Engineer: The target is a flavin reductase from Krasilnikovia cinnamomea, with this sequence: MTASSPDEHVGQRPTWLCRACAQPWPCPDARRELLQEFQGFTSVLTIYLSAQMCEAIQDFALHHDAPPPNLYQRFLGWVRSPESGEEPSA

The starting design is a 64-residue minibinder: SKMTKEEYKRYMEEFVRAMIRMVETLIEDGVLDPEDPEMKRIVGDFIMPRLRKLLKVFEKKMNQ

Predicted structure:
Amino acid sequence: MTASSPDEHVGQRPTWLCRACAQPWPCPDARRELLQEFQGFTSVLTIYLSAQMCEAIQDFALHHDAPPPNLYQRFLGWVRSPESGEEPSA
Amino acid sequence: SKMTKEEYKRYMEEFVRAMIRMVETLIEDGVLDPEDPEMKRIVGDFIMPRLRKLLKVFEKKMNQ
């Protein structure tokens, strides 16, 4: 009874590091999976990621001495411009 | 440790940028109509609970 895969690219709370690869979530793999899952539904993905960022802000404010930089770019900046996800500025 | 005013401003700026970006995206996609009198209520129903929760976290951290 071992059919489940623990290597899903999901954010772990309160650190918001990816469970599978330990990169800051959404990691590159998570971004691809989310874009594919929400293909044609960018608005829904945006709402979802906005909610996740709000939870992350709260976790960081509670558990960290200093805020991580550029959270909106990390969570949202790549959704409408996937090729700029590696570099969030224009 | 105790949250500073600079940390509070930075976290609030990140929250505000995310909320503005969400609204802009929803308008661009035609989900929200800026001419709809109900738009402010719809956006407010998403933002206000999250803002209130965040402010409670800040209050807790600033009093440590």
């Amino acid at each position: 009874m071992t059919a489940s895969s623990p290597d899903e690219h999901v954010g772990q709370r309160p650190t918001w590091l990816c469970r599978a690869c330990a990169q800051p979530w959404p990691c590159p793999d998570a971004r691809r999976e989310l874009l594919q899952e929400f293909q044609g539904f960018t608005s829904v993905l945006t709402i979802y990621l906005s909610a996740q960022m709000c939870e992350a802000i709260q976790d960081f404010a509670l558990h960290h001495d200093a805020p991580p930089p550029n959270l909106y770019q990390r969570f949202l900046g790549w959704v409408r411009s996937p090729e700029s996800g590696e570099e969030p500025s224009a | 440790s105790k949250m500073t005013k600079e940390e509070y401003k930075r976290y609030m700026e990140e929250f505000v940028r995310a909320m503005i970006r969400m609204v802009e995206t929803l308008i661009e996609d035609g989900v929200l109509d800026p001419e709809d009198p109900e738009m402010k209520r719809i956006v407010g129903d998403f933002i206000m609970p999250r803002l209130r929760k965040l402010l409670k976290v800040f209050e807790k951290k600033m009093n440590q």

Where does it sit?

Analyst: Its two helices lie against a mostly helical face of the target, from Thr42 to Arg80, which includes a loop around Pro67. Nothing here is measured in a lab: both the structures and the verdicts on each substitution are computed predictions. Each step alters the binder and is compared with the reference, meaning the best design so far.

Engineer: What does Arg10→Lys do?

Analyst: It is predicted to be strongly deleterious. In the first helix, Arg10 rests on the target's Pro67 and hydrogen-bonds to its backbone. Lysine keeps the charge, yet the variant has no reliable placement on the target, so its contacts cannot explain the drop.

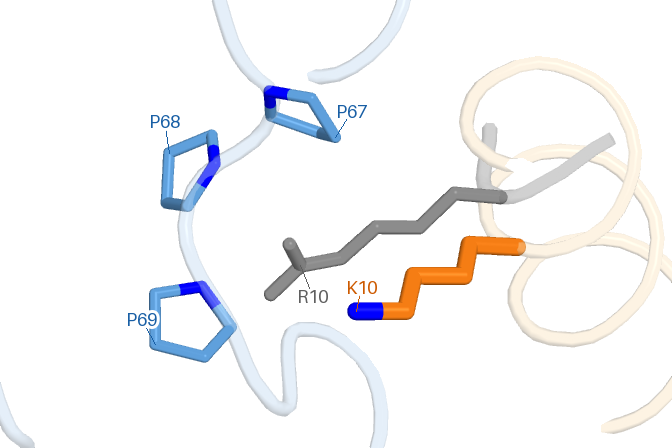
Arg10→Lys beside target Pro67, Pro68 and Pro69, with the old side chain gray, the new one orange and target residues blue. Dashes in these pictures mark polar contacts in a single prediction; the text follows the consensus of the predictions, so the two can differ.

Engineer: And Glu28→Arg + Lys53→Tyr?

Analyst: The pair underperforms badly in silico. Glu28, in the first helix, forms a salt bridge with target Arg80, and Lys53, in the second, forms one with target Glu55. The new complex is uncertain. Reversing one charge and removing the other presumably costs both bridges, but their effects cannot be separated.

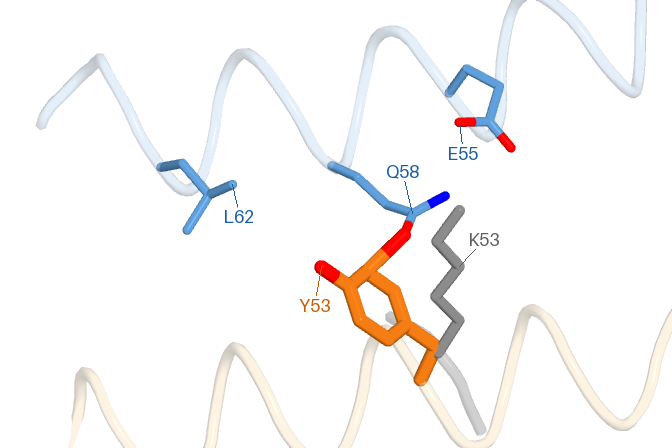
Lys53→Tyr with target Glu55, Gln58 and Leu62.

Engineer: How does Glu14→Met fare?

Analyst: Far below the reference in silico. From the first helix, Glu14 hydrogen-bonds to the target backbone at Asn70, Leu71 and Tyr72. No dependable arrangement emerges with methionine, perhaps because it cannot replace a carboxylate as the partner of backbone amides.

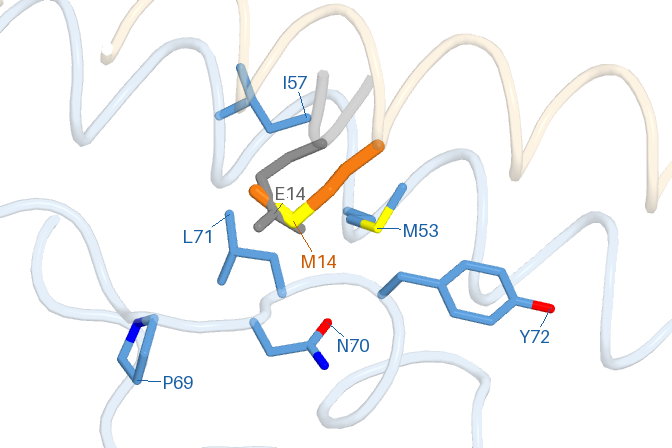
Glu14→Met near target Asn70, Leu71 and Tyr72.

Engineer: What about Phe46→Leu?

Analyst: The predicted effect is severely deleterious. Phe46, in the second helix, covers target Ile47, Ser50 and Ala51. Leucine is also hydrophobic, but smaller and not flat, and may cover that patch poorly. Its actual fit remains unresolved.

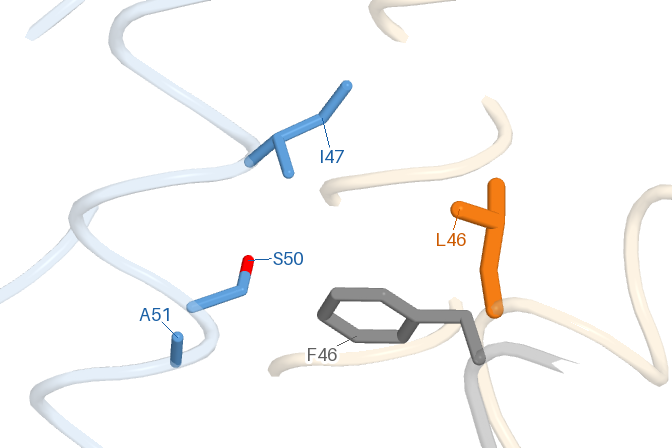
Phe46→Leu facing target Ile47, Ser50 and Ala51.

Engineer: Next is Ala18→Tyr + Lys53→His.

Analyst: That underperforms by a wide margin in silico, with no credible docking. Ala18, in the first helix, sits against target Met53, where a tyrosine may not fit. Histidine, usually neutral, would probably weaken the bridge to target Glu55. Either could be responsible.

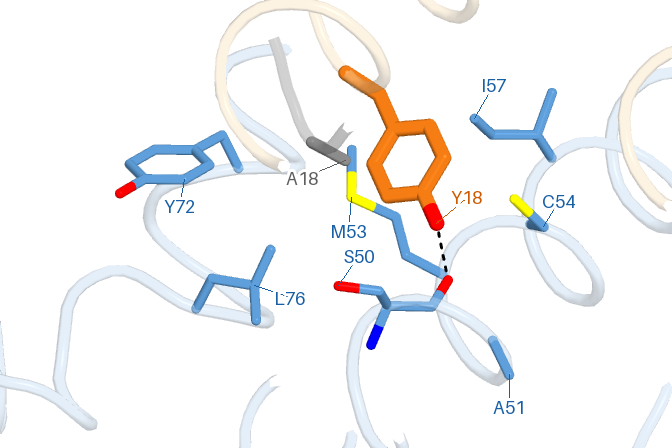
Ala18→Tyr among target Ser50, Met53, Cys54 and Tyr72.

Engineer: What happens with Glu14→Trp?

Analyst: It is predicted to be highly deleterious, and the binder's position becomes uncertain. Tryptophan is bulky and cannot accept hydrogen bonds as glutamate does, so it likely gives up the links to the target backbone from Asn70 to Tyr72.

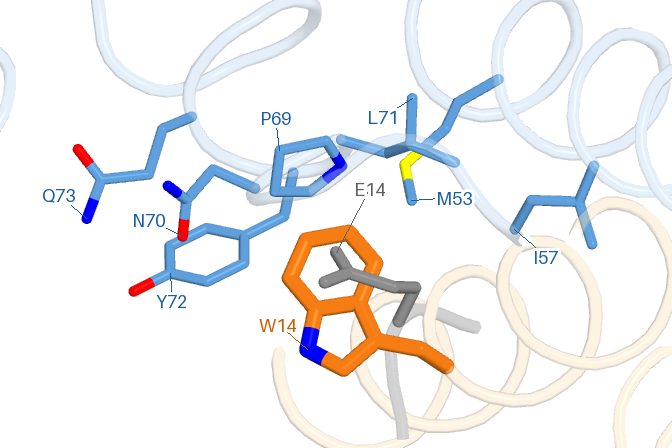
Glu14→Trp laid onto the earlier design's pose, near target Asn70, Leu71 and Tyr72.

Engineer: And Lys53→Asn by itself?

Analyst: In silico it falls far short. Lys53 both pairs with target Glu55 and lies along target Gln58, and a short, neutral asparagine probably does neither well. There is no trustworthy structure to confirm that, but changing this position alone is enough for a large loss.

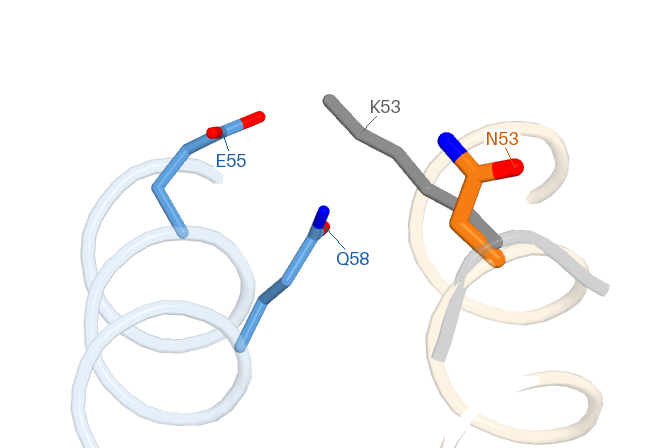
Lys53→Asn with target Glu55 and Gln58.

Engineer: How about Glu14→Leu + Lys60→Arg?

Analyst: Together they are predicted to be very deleterious, leaving the complex ill-defined. Leucine cannot make Glu14's hydrogen bonds, while Lys60, in the second helix, has no lasting contact with the target. Position 14 is the likelier cause, though this step does not isolate it.

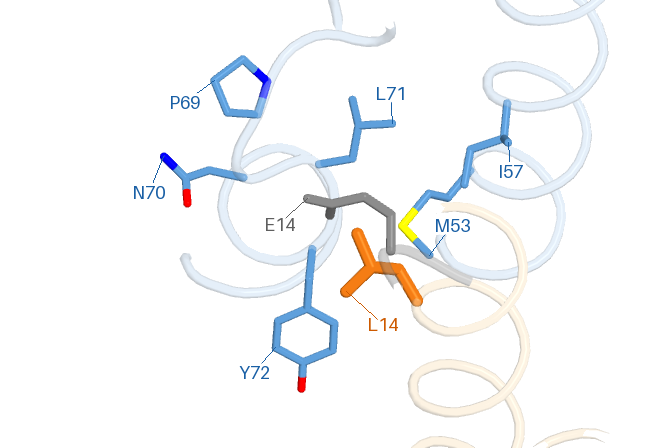
Glu14→Leu beside target Asn70, Leu71 and Tyr72.

Engineer: What comes of Arg50→Thr?

Analyst: It underperforms heavily in silico. Arg50, in the second helix, leans on target Cys54. Threonine may be too short to reach it, and its branched side chain suits helices less well. Both explanations are tentative, since the variant has no convincing placement.

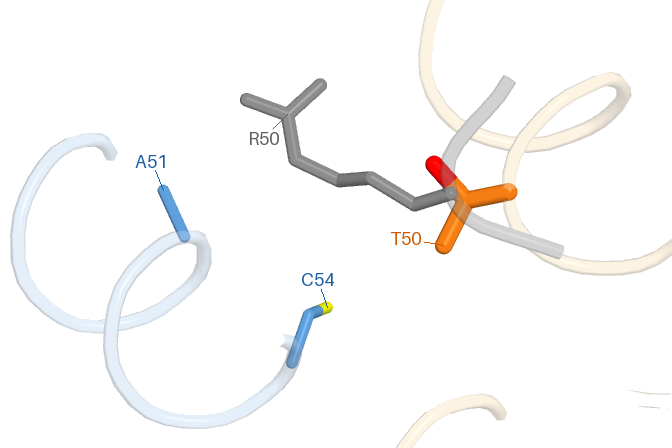
Arg50→Thr laid onto the earlier design's pose, facing target Ala51 and Cys54.

Engineer: And Leu54→Tyr?

Analyst: A sharply deleterious effect is predicted. The binder's Leu54, in the second helix, nestles against target Ile57 and Gln58. A longer, rigid ring may crowd that spot, although the new geometry is too uncertain to tell. The starting design is still the reference.

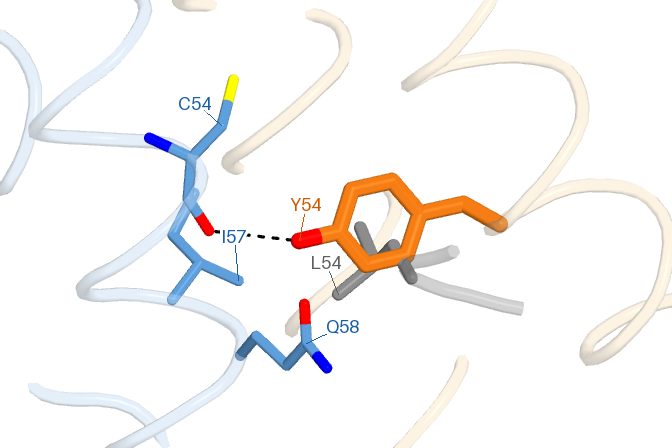
Leu54→Tyr against target Cys54, Ile57 and Gln58.

Engineer: What does Arg50→His do?

Analyst: It greatly outperforms in silico and becomes the reference. Histidine keeps the contact with target Cys54 and adds Ala51, suggesting that a compact ring suits these small residues. The wider interface shifts too: binder Tyr11, Thr25 and Phe58 gain contacts with target Leu71, Ser43 and Ile57, respectively. Meanwhile binder Arg10, Tyr11 and Glu14 lose hydrogen bonds to the target backbone at Pro67, Phe60 and Asn70. The added packing may outweigh those losses.

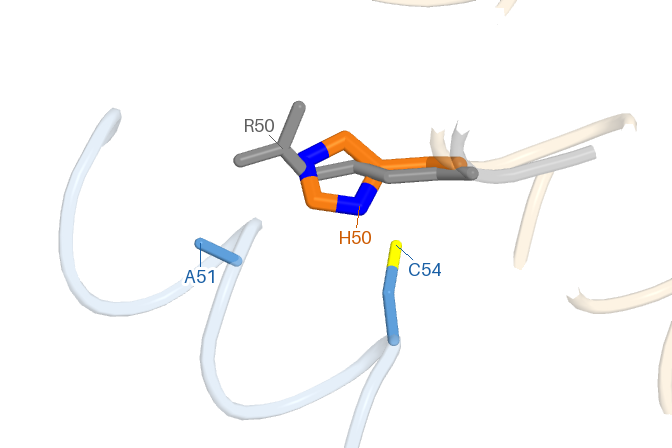
Arg50→His with target Ala51 and Cys54.

Engineer: With His50 in place, how does Leu54→Tyr fare?

Analyst: It again underperforms drastically in silico, without a reliable complex. The same result in two backgrounds suggests that the space beside target Ile57 and Gln58 fits leucine better than tyrosine.

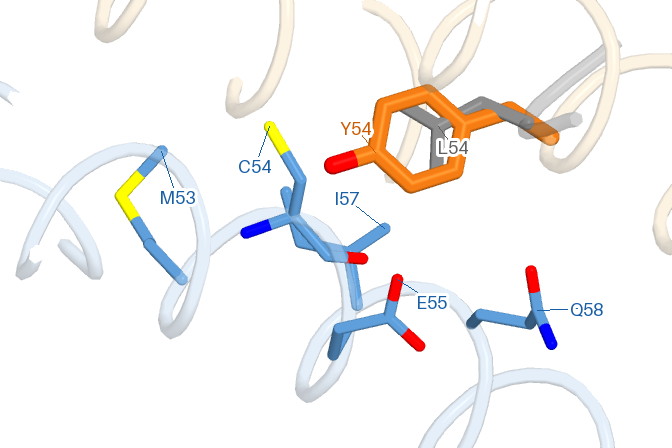
Leu54→Tyr near target Cys54, Ile57 and Gln58.

Engineer: What about Glu14→Gln + Val31→Ile?

Analyst: The combination is predicted to be strongly deleterious. Gln14 still touches target Leu71, but its backbone hydrogen bond goes to Leu71 instead of Tyr72. In the binder's loop, Ile31 settles against target Ser43, which valine only grazes, and binder Asp29 loses its hydrogen bond to the Ser43 backbone. Neither substitution is isolated, but every replacement of Glu14 so far accompanies a large drop, which hints that the carboxylate matters.

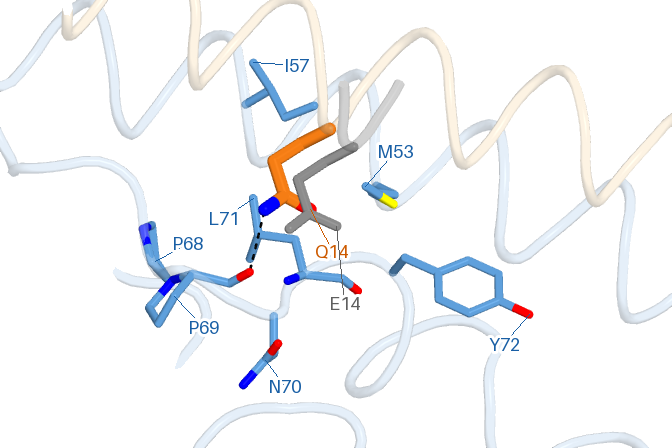
Glu14→Gln beside target Asn70, Leu71 and Tyr72.

Engineer: And Arg10→Ile?

Analyst: This is predicted to be beneficial, and it joins His50 in the reference. By now Arg10 only brushes target Pro67, whereas isoleucine rests against it. A compact hydrophobic side chain plausibly suits the proline ring better than a flexible, charged one.

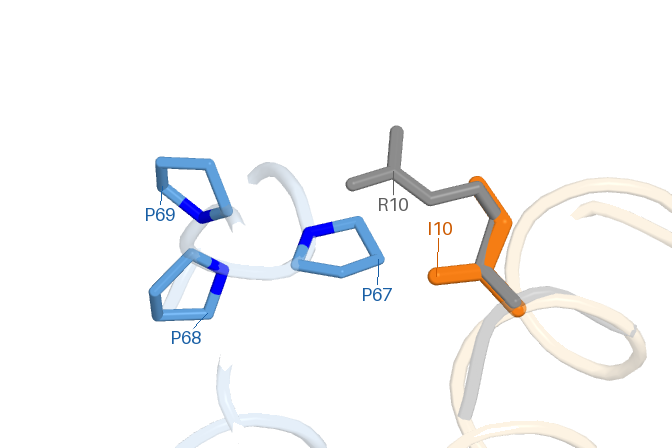
Arg10→Ile next to target Pro67, Pro68 and Pro69.

Engineer: How does Asp29→Glu + Lys53→Arg do?

Analyst: It underperforms in silico. At the end of the first helix, Glu29 keeps aspartate's links to target Ser43 and Arg80 and also reaches Thr42 and Thr46, while binder Thr25 loses touch with Thr42. Arg53 stays against target Gln58 but no longer bridges to Glu55. That lost bridge could explain the decline and would fit the Lys53→Asn result, though Glu29 may contribute.

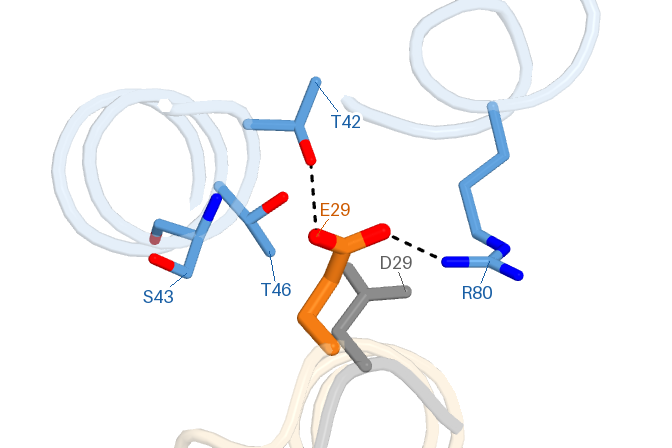
Asp29→Glu with target Thr42, Ser43, Thr46 and Arg80, the old binder laid onto the new pose.

Engineer: What is the effect of Glu7→Arg?

Analyst: Markedly deleterious, by prediction. Early in the first helix, Glu7 lies against target Pro67. Arginine instead meets target Asp65 and hydrogen-bonds to its backbone. Elsewhere, binder Val57 gains a contact with target Ala61 as binder Lys61 loses one, and Asp29 loses its bridge to target Arg80. The new hydrogen bond apparently does not make up for the rearrangement.

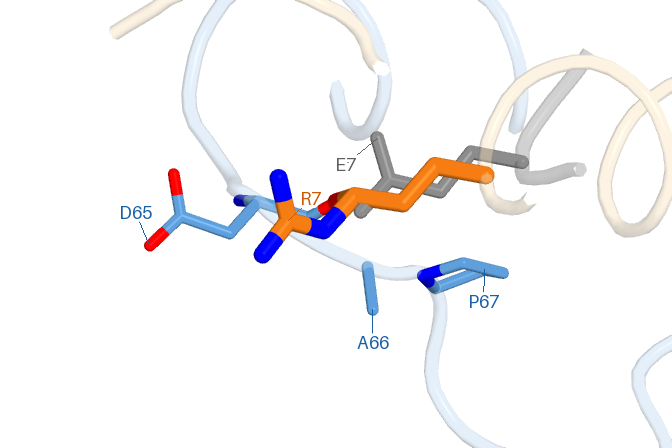
Glu7→Arg near target Asp65, Ala66 and Pro67.

Engineer: And Arg17→Lys + Arg21→Phe?

Analyst: The pair outperforms in silico, so both enter the reference. Both sit in the first helix, and Lys17 touches target Tyr72 just as arginine does. Arg21 also touches Tyr72, but puts a positive charge close to target Arg80. Phe21 removes that charge and fits among target Thr46, Tyr72, Leu76, Val79 and Arg80. Filling this largely hydrophobic patch is a plausible reason for the gain, although no variant separates the two substitutions.

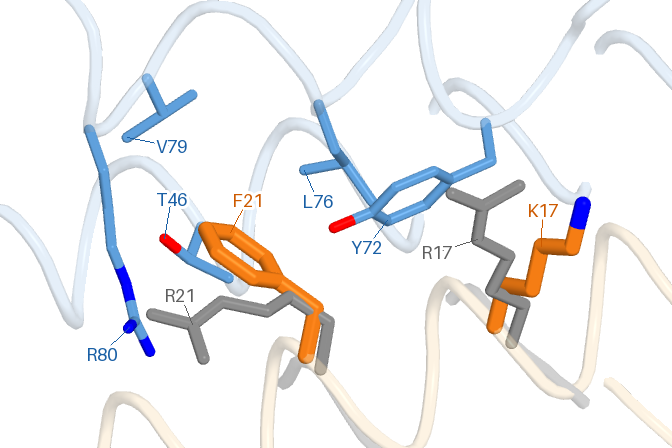
Arg21→Phe + Arg17→Lys with target Thr46, Tyr72, Leu76, Val79 and Arg80.

Engineer: What about Asp29→His?

Analyst: It is predicted to be neutral, and the reference stands. In this background Asp29 hydrogen-bonds to the backbone and side chain of target Ser43, while histidine rests on target Thr42 instead. The exchange seems about even, suggesting that those hydrogen bonds are replaceable here.

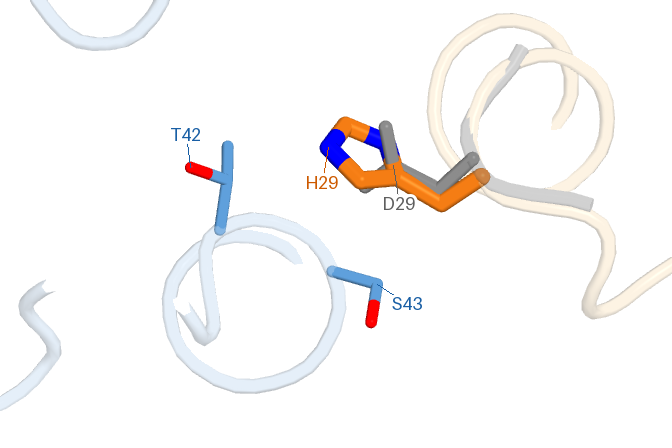
Asp29→His beside target Thr42 and Ser43.

Engineer: Which design comes out best overall?

Analyst: The one carrying Arg10→Ile + Arg17→Lys + Arg21→Phe + Arg50→His. It far outperforms the start in silico, with a confidently predicted interface, though whether it really binds is unknown. Its sequence is: SKMTKEEYKIYMEEFVKAMIFMVETLIEDGVLDPEDPEMKRIVGDFIMPHLRKLLKVFEKKMNQ

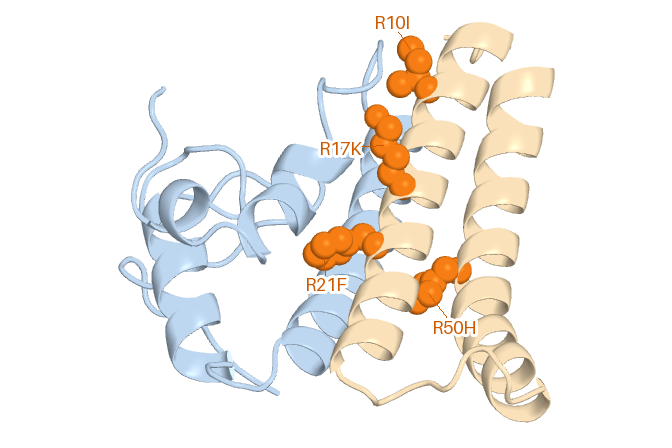
The final complex, with the target pale blue, the binder pale orange and side chains that differ from the start as orange spheres.

Engineer: So what does this target want from a binder?

Analyst: The predictions favor well-fitted packing held by a few specific polar contacts. For packing, they favor the binder's compact Ile10 on target Pro67, His50 over target Ala51 and Cys54, aromatic Phe46 on target Ile47, and Leu54 against target Ile57 and Gln58. Phe21 suits the patch around target Tyr72, Leu76 and Val79, though its evidence is shared with Lys17. Binder Tyr11 also makes broad contact, but is never varied.

Among the binder's charged residues, they favor keeping Glu14 at the target's Tyr72 backbone, Lys53 paired with target Glu55, and Glu7 beside target Pro67. Glu28 opposite target Arg80 and the small Ala18 against target Met53 look worth keeping too, although each is changed only in a pair. Position 29 tolerates histidine.

They disfavor hydrophobic replacements for Glu14, tyrosine at 54, threonine at 50, arginine at 7 and, probably, positive charge near target Arg80. Chemical similarity is no safeguard, since Arg10→Lys and Phe46→Leu are both predicted to be strongly deleterious in the starting design.